Mutational analysis of a minibinder designed against a DUF3617 family protein

The target was a DUF3617 family protein from a Betaproteobacteria bacterium.

Target sequence: MPQVRLGLLVLGLAASPFAVAQTDIRPGLWDMSVEFSVPADPAFKQPAISRPQCLTAADARDPSRLLAEMSVPGATGCAISGKTASSGHLEFEVKCEGIFAIGGHGSVDYTPDALHGTVNLDFSLGDPKAAKRTGSVSRIAARRVGDC

Starting minibinder sequence: NLEEEKKEYEEYLRFVQSLIKEIKKEIKKYEKENQPFVVMLKRFLLWFLEKLEKEAKEEIKELEEEIKQ

In silico complex, binder last:
Amino acid sequence: MPQVRLGLLVLGLAASPFAVAQTDIRPGLWDMSVEFSVPADPAFKQPAISRPQCLTAADARDPSRLLAEMSVPGATGCAISGKTASSGHLEFEVKCEGIFAIGGHGSVDYTPDALHGTVNLDFSLGDPKAAKRTGSVSRIAARRVGDC
Amino acid sequence: NLEEEKKEYEEYLRFVQSLIKEIKKEIKKYEKENQPFVVMLKRFLLWFLEKLEKEAKEEIKELEEEIKQ
């Protein structure tokens, strides 16, 4: 029984559990843009903010953490779950613990060189009568512009 | 009772006001560090906290009026 067949079976096994959210997004330097809005208060709308972001190979295969971090910059205790990626579409859930309880859902369309989507978030803070809540929408648009 | 409820709201108001002070300092810091994404989120949280501050003050006022009656 040749050892070469066993090596090929190992490679096959390593490939099969990759129903994890993986994309064909290219690593490199991306121009990332976020527009932040509050549906309950349309006057709060901010101009879109852009910055360069270096996507590593790991970031490109699964950008959900980076996209969540762009929507809640500086939040800690965040967990990403419910990830799916297929046919140029990525979805994920996010929850962050802290002074504000944060929960949300991301929905993003992508190609190797571009992505567009939203992260919808709910924020809550305790109050003597009942928890107070508000929501936000982060619209994310990004395009690969080169190498890091 | 109403007096205990008012005291709970006064403690909550002080807590919210301390968060407002802290987040205003953080906004100034991150503006100087040129971190606009962090500033954007903190301005949103400031807006939310200021709304909560206003609502707590109104609740305290209503409780004061009920106690007088």

All structures and effects on binding described here were predicted by computation, and none was measured.

The first design, Y12A/F37Y/L52Q, had a weaker modelled interaction than the starting sequence, which remained the reference, the best design so far and the basis for further mutations. Binder Ala12 no longer reached target Asp127 and Pro128, Tyr37 lost target Ser50 and Pro73, and Gln52 only grazed target Leu125 and Lys132, against which leucine had packed. Reduced packing at any of these sites could have been responsible.

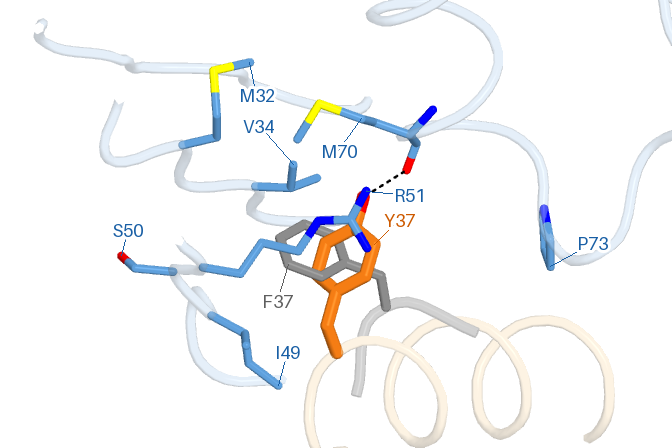
F37Y near target Val34, Ile49, Arg51 and Met70, with the old side chain gray, the new one orange and target residues blue. These views use one predicted model apiece and draw its polar contacts as dashes; the description keeps to bonds found in a majority of the models.

F44Y/L52Y/E59V also weakened the modelled interaction. In the binder's second helix, Tyr44 formed a hydrogen bond to target Asp41 but lost target Thr134 and Ser136. Binder Tyr52 moved from target Leu125 and Lys132 to Asp127, and Val59 could not keep the salt bridge to target Lys129. The new hydrogen bond apparently did not compensate for the other changes.

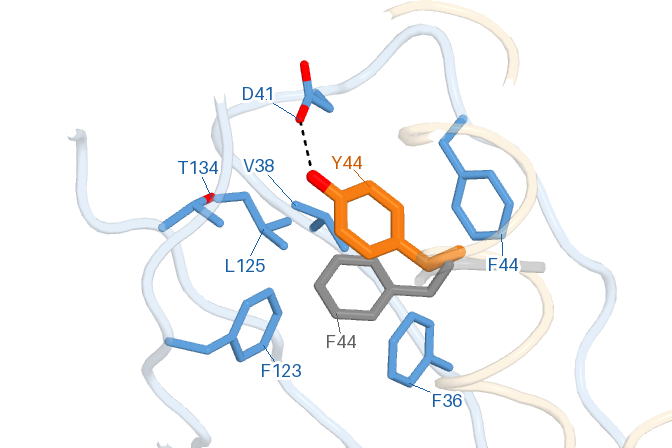
F44Y among target Phe36, Val38, Asp41, Phe44 and Phe123.

With F37M/F48Y, the modelled interaction was essentially unchanged, and the reference was kept. Binder Met37 retained target Val34, Ile49 and Pro73 but gave up Ser50, Arg51 and Met70. Binder Tyr48 added hydrogen bonds to the backbone of target Leu125 and Lys132, so a gain at one site may have balanced a loss at the other.

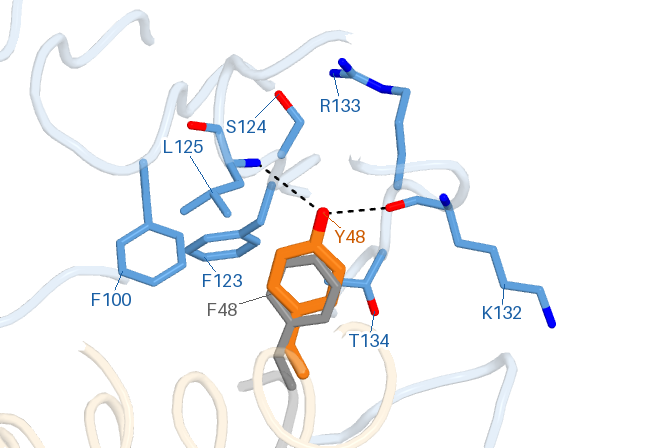
F48Y beside target Phe100, Leu125, Lys132 and Thr134.

V16N/E59D strengthened the modelled interaction and became the reference. Asn16, in the binder's first helix, brushed target Leu125, whereas valine had made no steady contact. The shorter Asp59 lost the salt bridge to target Lys129. These contacts did not explain the improvement, and neither mutation was tested alone.

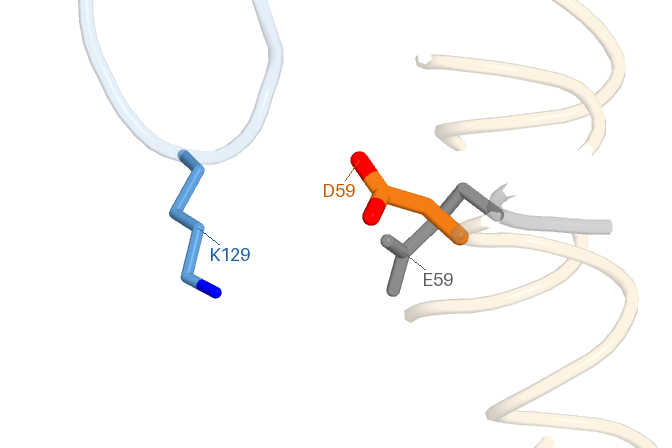
E59D shown with target Lys129.

The single mutation F37K made the modelled interaction far weaker. The binder's phenylalanine had lain across target Val34, Ile49, Ser50, Arg51 and Pro73. Lysine kept only the packing against Pro73 and placed a positive charge near that of Arg51, probably adding repulsion to the loss of a broad nonpolar surface.

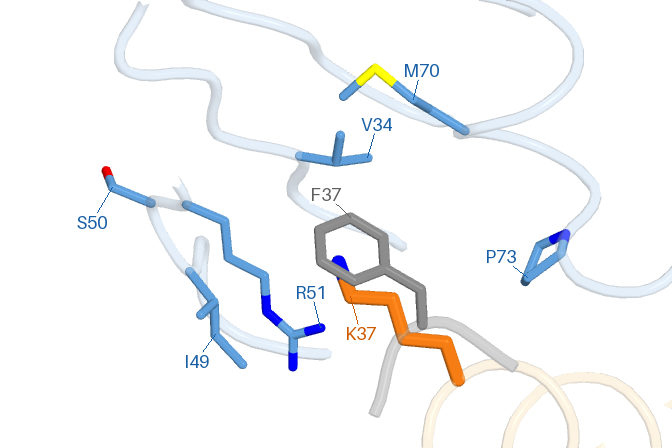
F37K near target Val34, Ile49, Arg51 and Pro73.

A much weaker modelled interaction also followed L41Y/F44Y/E55D. Binder Tyr41 kept leucine's contacts with target Val72, Pro73 and Phe123, binder Tyr44 hydrogen-bonded to target Thr134, and Asp55 lost the salt bridge to target Lys132. Burying hydroxyl groups among nonpolar residues may have been costly, although this could not be separated from the lost charge pair.

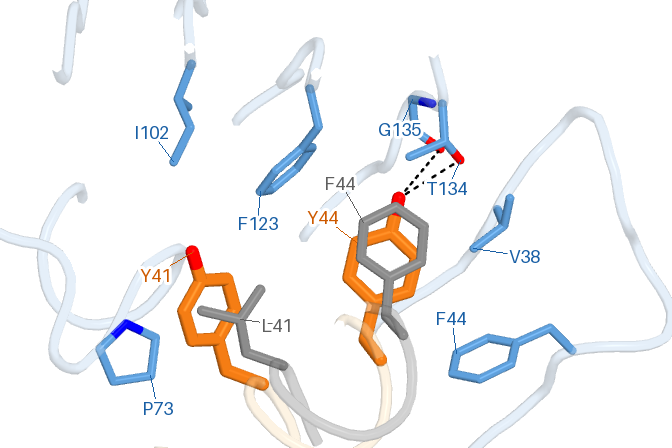
F44Y and L41Y with target Val38, Phe44, Pro73, Phe123 and Thr134.

In Y9I/L45D, the modelled interaction weakened sharply. Binder Ile9 lost the tyrosine's contacts with target Pro128 and Lys129. Binder Leu45 had rested against target Phe100 and Phe123, whereas aspartate reached only Phe100. A carboxylate is expensive to remove from water, and these aromatic neighbours probably offered little in return.

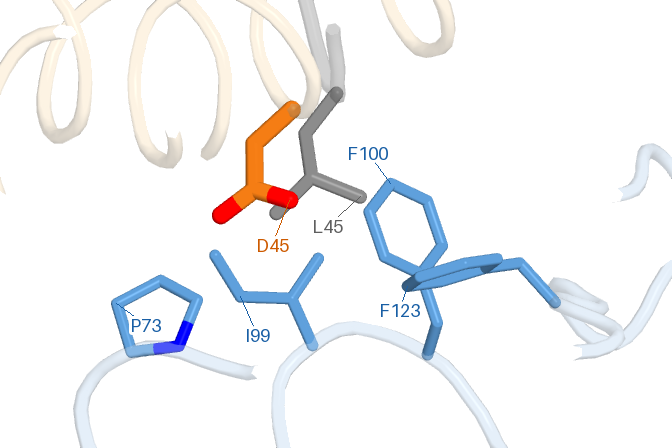
L45D beside target Pro73, Ile99, Phe100 and Phe123.

Y12H/R43T/L52F gave a far weaker modelled interaction. In the reference, binder Tyr12 had contacted target Asp127 and Pro128, Arg43 had skimmed target Phe44 and Gln46, and Leu52 had met target Leu125 and Lys132. The mutant could not be placed reliably on the target, leaving no new contacts to interpret.

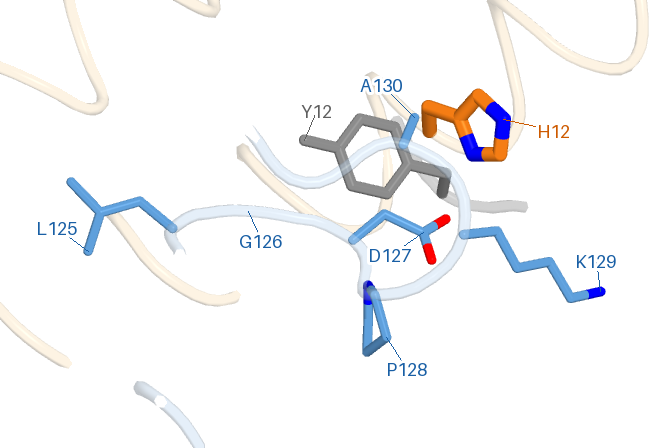
Y12H beside the target segment from Leu125 to Ala130.

Y12W/R43Q left the modelled interaction about where it was and was not carried forward. Binder Trp12 lay against target Leu125 and Lys132 in place of Asp127 and Pro128, while binder Glu8 and Tyr9 also lost Pro128. Gln43 made a hydrogen bond to target Gln46, which arginine had only brushed. The mutations could have been individually neutral or could have offset each other.

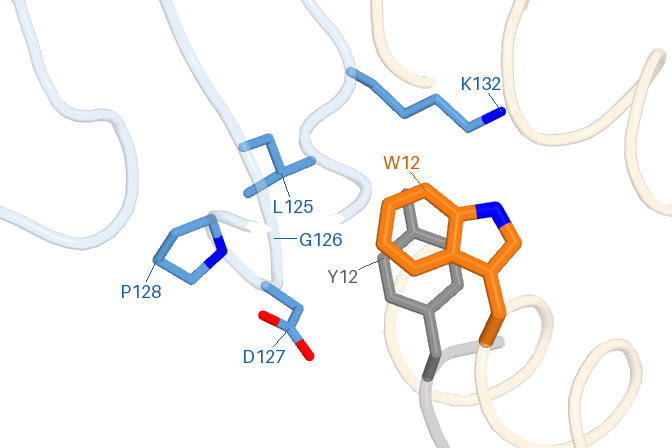
Y12W with target Leu125, Asp127, Pro128 and Lys132.

The modelled interaction became much weaker with F37L/L45I/F48Y. All three positions lay on the binder's second helix, where Phe37 had covered the patch around target Ile49, and Leu45 and Phe48 had shared target Phe100. Although each mutation was chemically conservative, no dependable complex was predicted, and the cause remained unresolved.

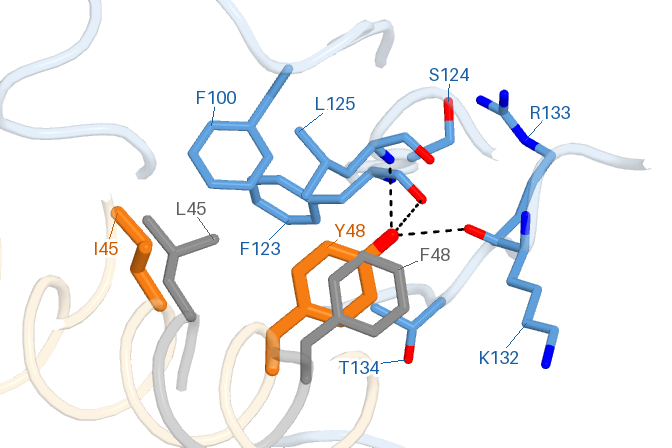
F48Y and L45I near target Phe100, Phe123, Lys132 and Thr134.

V38I/F44Y greatly weakened the modelled interaction. Binder Ile38 touched target Pro73 as valine had, and binder Tyr44 kept the phenylalanine's neighbours while hydrogen-bonding to target Thr134. Nearby, binder Trp47 lost target Val38. These modest changes did not readily explain so large an effect, but every design containing F44Y had fared worse, suggesting that this largely nonpolar pocket tolerated the hydroxyl poorly.

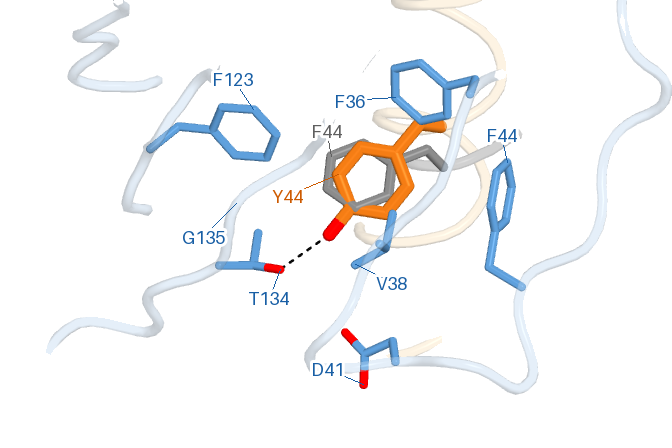
F44Y among target Phe36, Val38, Phe44, Phe123 and Thr134.

With L19P alone, the modelled interaction was far weaker. Proline still contacted target Ile99, as leucine had, but binder Glu8 and Tyr9 lost target Pro128, and Tyr12 lost target Asp127. Proline lacks the backbone amide hydrogen that supports a helix, so it may have distorted the binder's first helix and disturbed contacts some distance away.

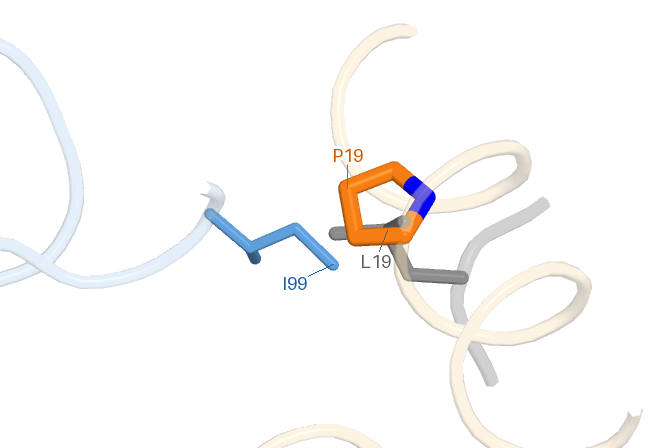
L19P next to target Ile99.

F37Y/F48Y produced a large weakening of the modelled interaction. Binder Tyr37 hydrogen-bonded to the backbone of target Met70 but lost Ser50 and Pro73. Binder Tyr48 bonded to the backbone of target Phe123 but lost Lys132 and Arg133. The hydroxyls found partners, perhaps at the price of moving the rings from better packing positions.

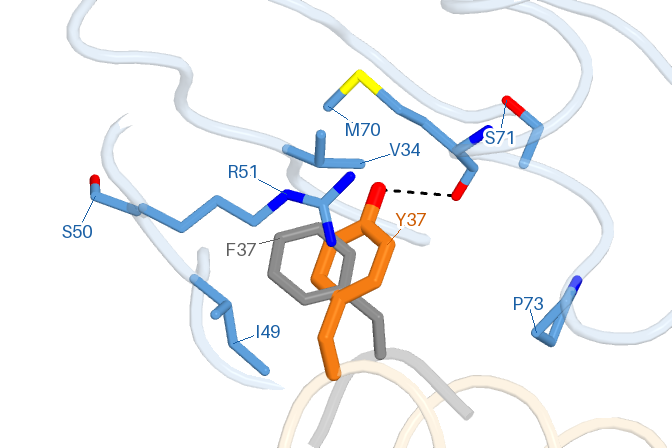
F37Y with target Val34, Ile49, Arg51, Met70 and Pro73.

Y12R left the modelled interaction much weaker. Where the binder's tyrosine had packed against target Asp127 and Pro128, arginine kept only Asp127 and formed a salt bridge with it. The binder also shifted on the target, and its Phe37 lost target Pro73. The charge pair was apparently a poor substitute for an aromatic ring at this position.

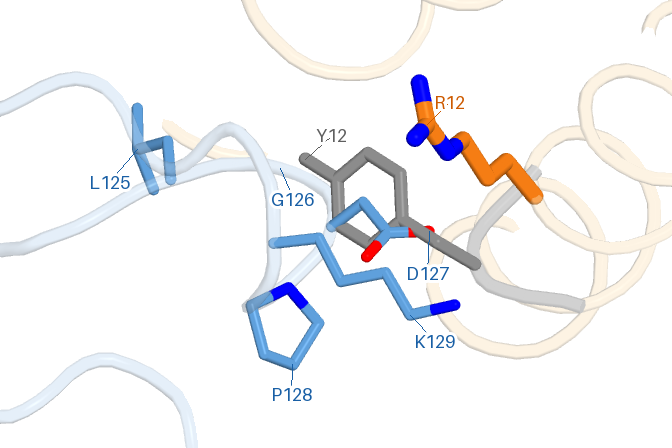
Y12R near target Leu125, Asp127, Pro128 and Lys129.

For F37V/R43L/W47Y, the modelled interaction was again far weaker. The mutations shrank binder Phe37, replaced the peripheral Arg43, and removed Trp47, which had packed against target Val38, Phe44 and Thr134 and hydrogen-bonded to target Asp41. Lost aromatic surface was a plausible cause, but the mutant's position on the target was too uncertain to confirm this.

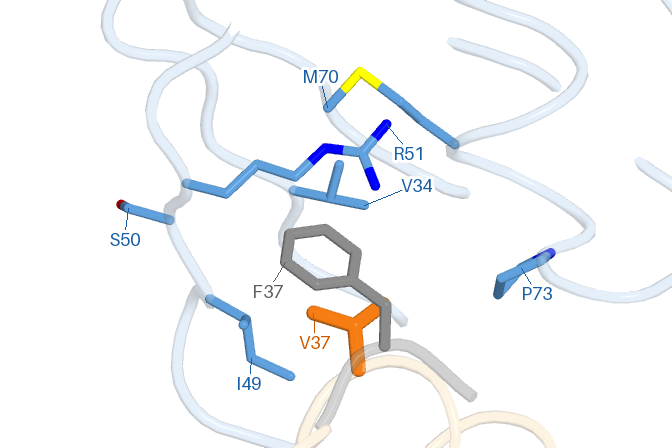
F37V, laid onto the reference pose, with target Val34, Ile49, Arg51 and Pro73.

Y12W on its own made the modelled interaction stronger, and this design became the reference. The binder's ring again exchanged target Asp127 and Pro128 for Leu125 and Lys132. The larger indole probably suited the leucine and the aliphatic part of the lysine. Comparison with Y12W/R43Q suggested that R43Q had cancelled this benefit despite its added hydrogen bond.

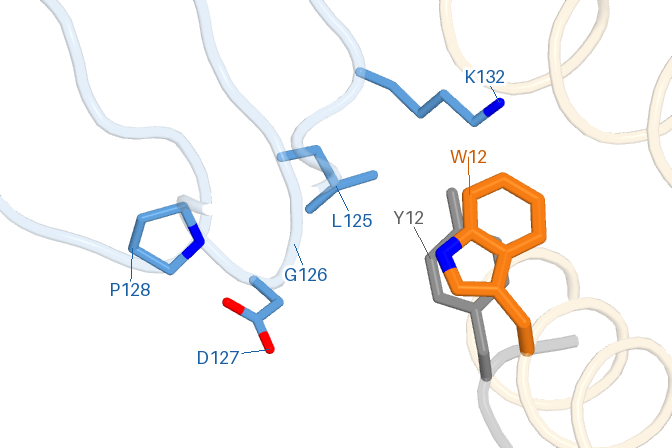
Y12W beside target Leu125, Gly126, Asp127, Pro128 and Lys132.

V38H made no appreciable difference to the modelled interaction, and the reference stood. Binder His38 preserved valine's contact with target Pro73 and added a hydrogen bond to the backbone of target Gly74. On this loop, the bond may simply have replaced one to water.

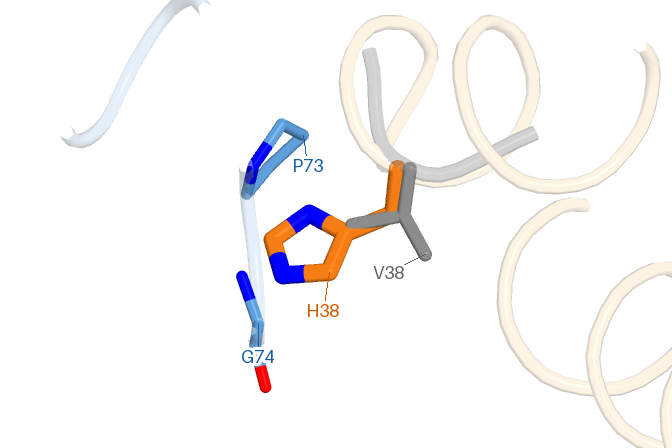
V38H next to target Pro73 and Gly74.

With N16V/V38H/F48W, the modelled interaction grew stronger, giving a new reference. Binder Trp48 kept the phenylalanine's contacts with target Phe100, Lys132, Arg133 and Thr134 and extended to Phe123, Ser124 and Leu125. Binder His38 touched target Pro73, and the restored Val16 gave up asparagine's slight contact with target Leu125. Since V38H alone had been neutral, the broader packing of Trp48 was the likeliest explanation, although it was never isolated.

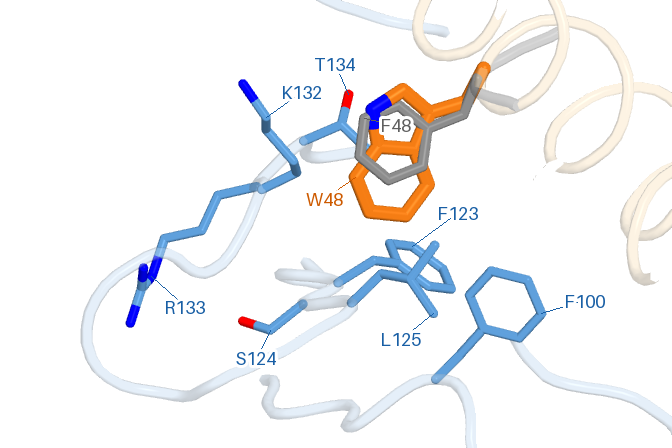
F48W among target Phe100, Phe123, Leu125, Lys132 and Thr134.

I23T/M40Y yielded a modelled interaction of similar strength and was not retained. Binder Tyr40 kept methionine's packing against target Phe36 and Ile49, lost Val34, and hydrogen-bonded to the backbone of target Phe36, Gln46 and Pro47. Binder Thr23 lost isoleucine's contact with target Phe100, which may have offset any gain.

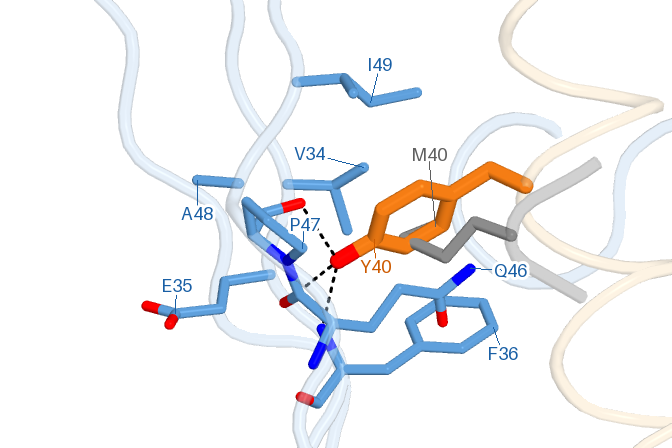
M40Y near target Val34, Phe36, Gln46, Pro47 and Ile49.

The best design overall therefore carried Y12W/V38H/F48W/E59D, with position 16 returned to valine. Its complex was predicted with confidence, and its modelled interaction was far stronger than that of the starting design.

Final minibinder sequence: NLEEEKKEYEEWLRFVQSLIKEIKKEIKKYEKENQPFHVMLKRFLLWWLEKLEKEAKEDIKELEEEIKQ

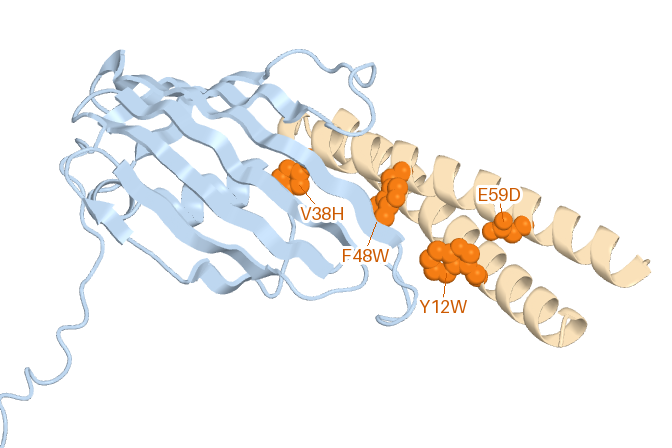
The final complex, with the target pale blue, the binder pale orange and the side chains that differ from the start as orange spheres.

Taken together, the predictions favored a binder whose second helix presented a broad aromatic and aliphatic face. Phenylalanine was not bettered at binder position 37, against target Val34, Ile49, Arg51, Met70 and Pro73, or at position 44, against target Phe36, Val38, Phe44 and Phe123. Binder leucines 41, 45 and 49 together covered target Val72, Pro73, Phe100 and Phe123, while Met40 and Trp47 flanked the pocket around target Phe36 and Val38. Tryptophan was favored at position 12 of the first helix and probably at position 48, both rings meeting target Leu125 and Lys132. Position 38 accepted valine or histidine, and the salt bridge from position 59 was dispensable.

The predictions disfavored positive charge at binder positions 12 and 37 and proline at position 19. On the less direct evidence of combined mutations, they also disfavored aspartate at 45 and tyrosine at 37 or 44. New hydrogen bonds and salt bridges repeatedly came without any gain, and the modelled interaction was best served by preserving the nonpolar core and extending aromatic packing toward target Leu125.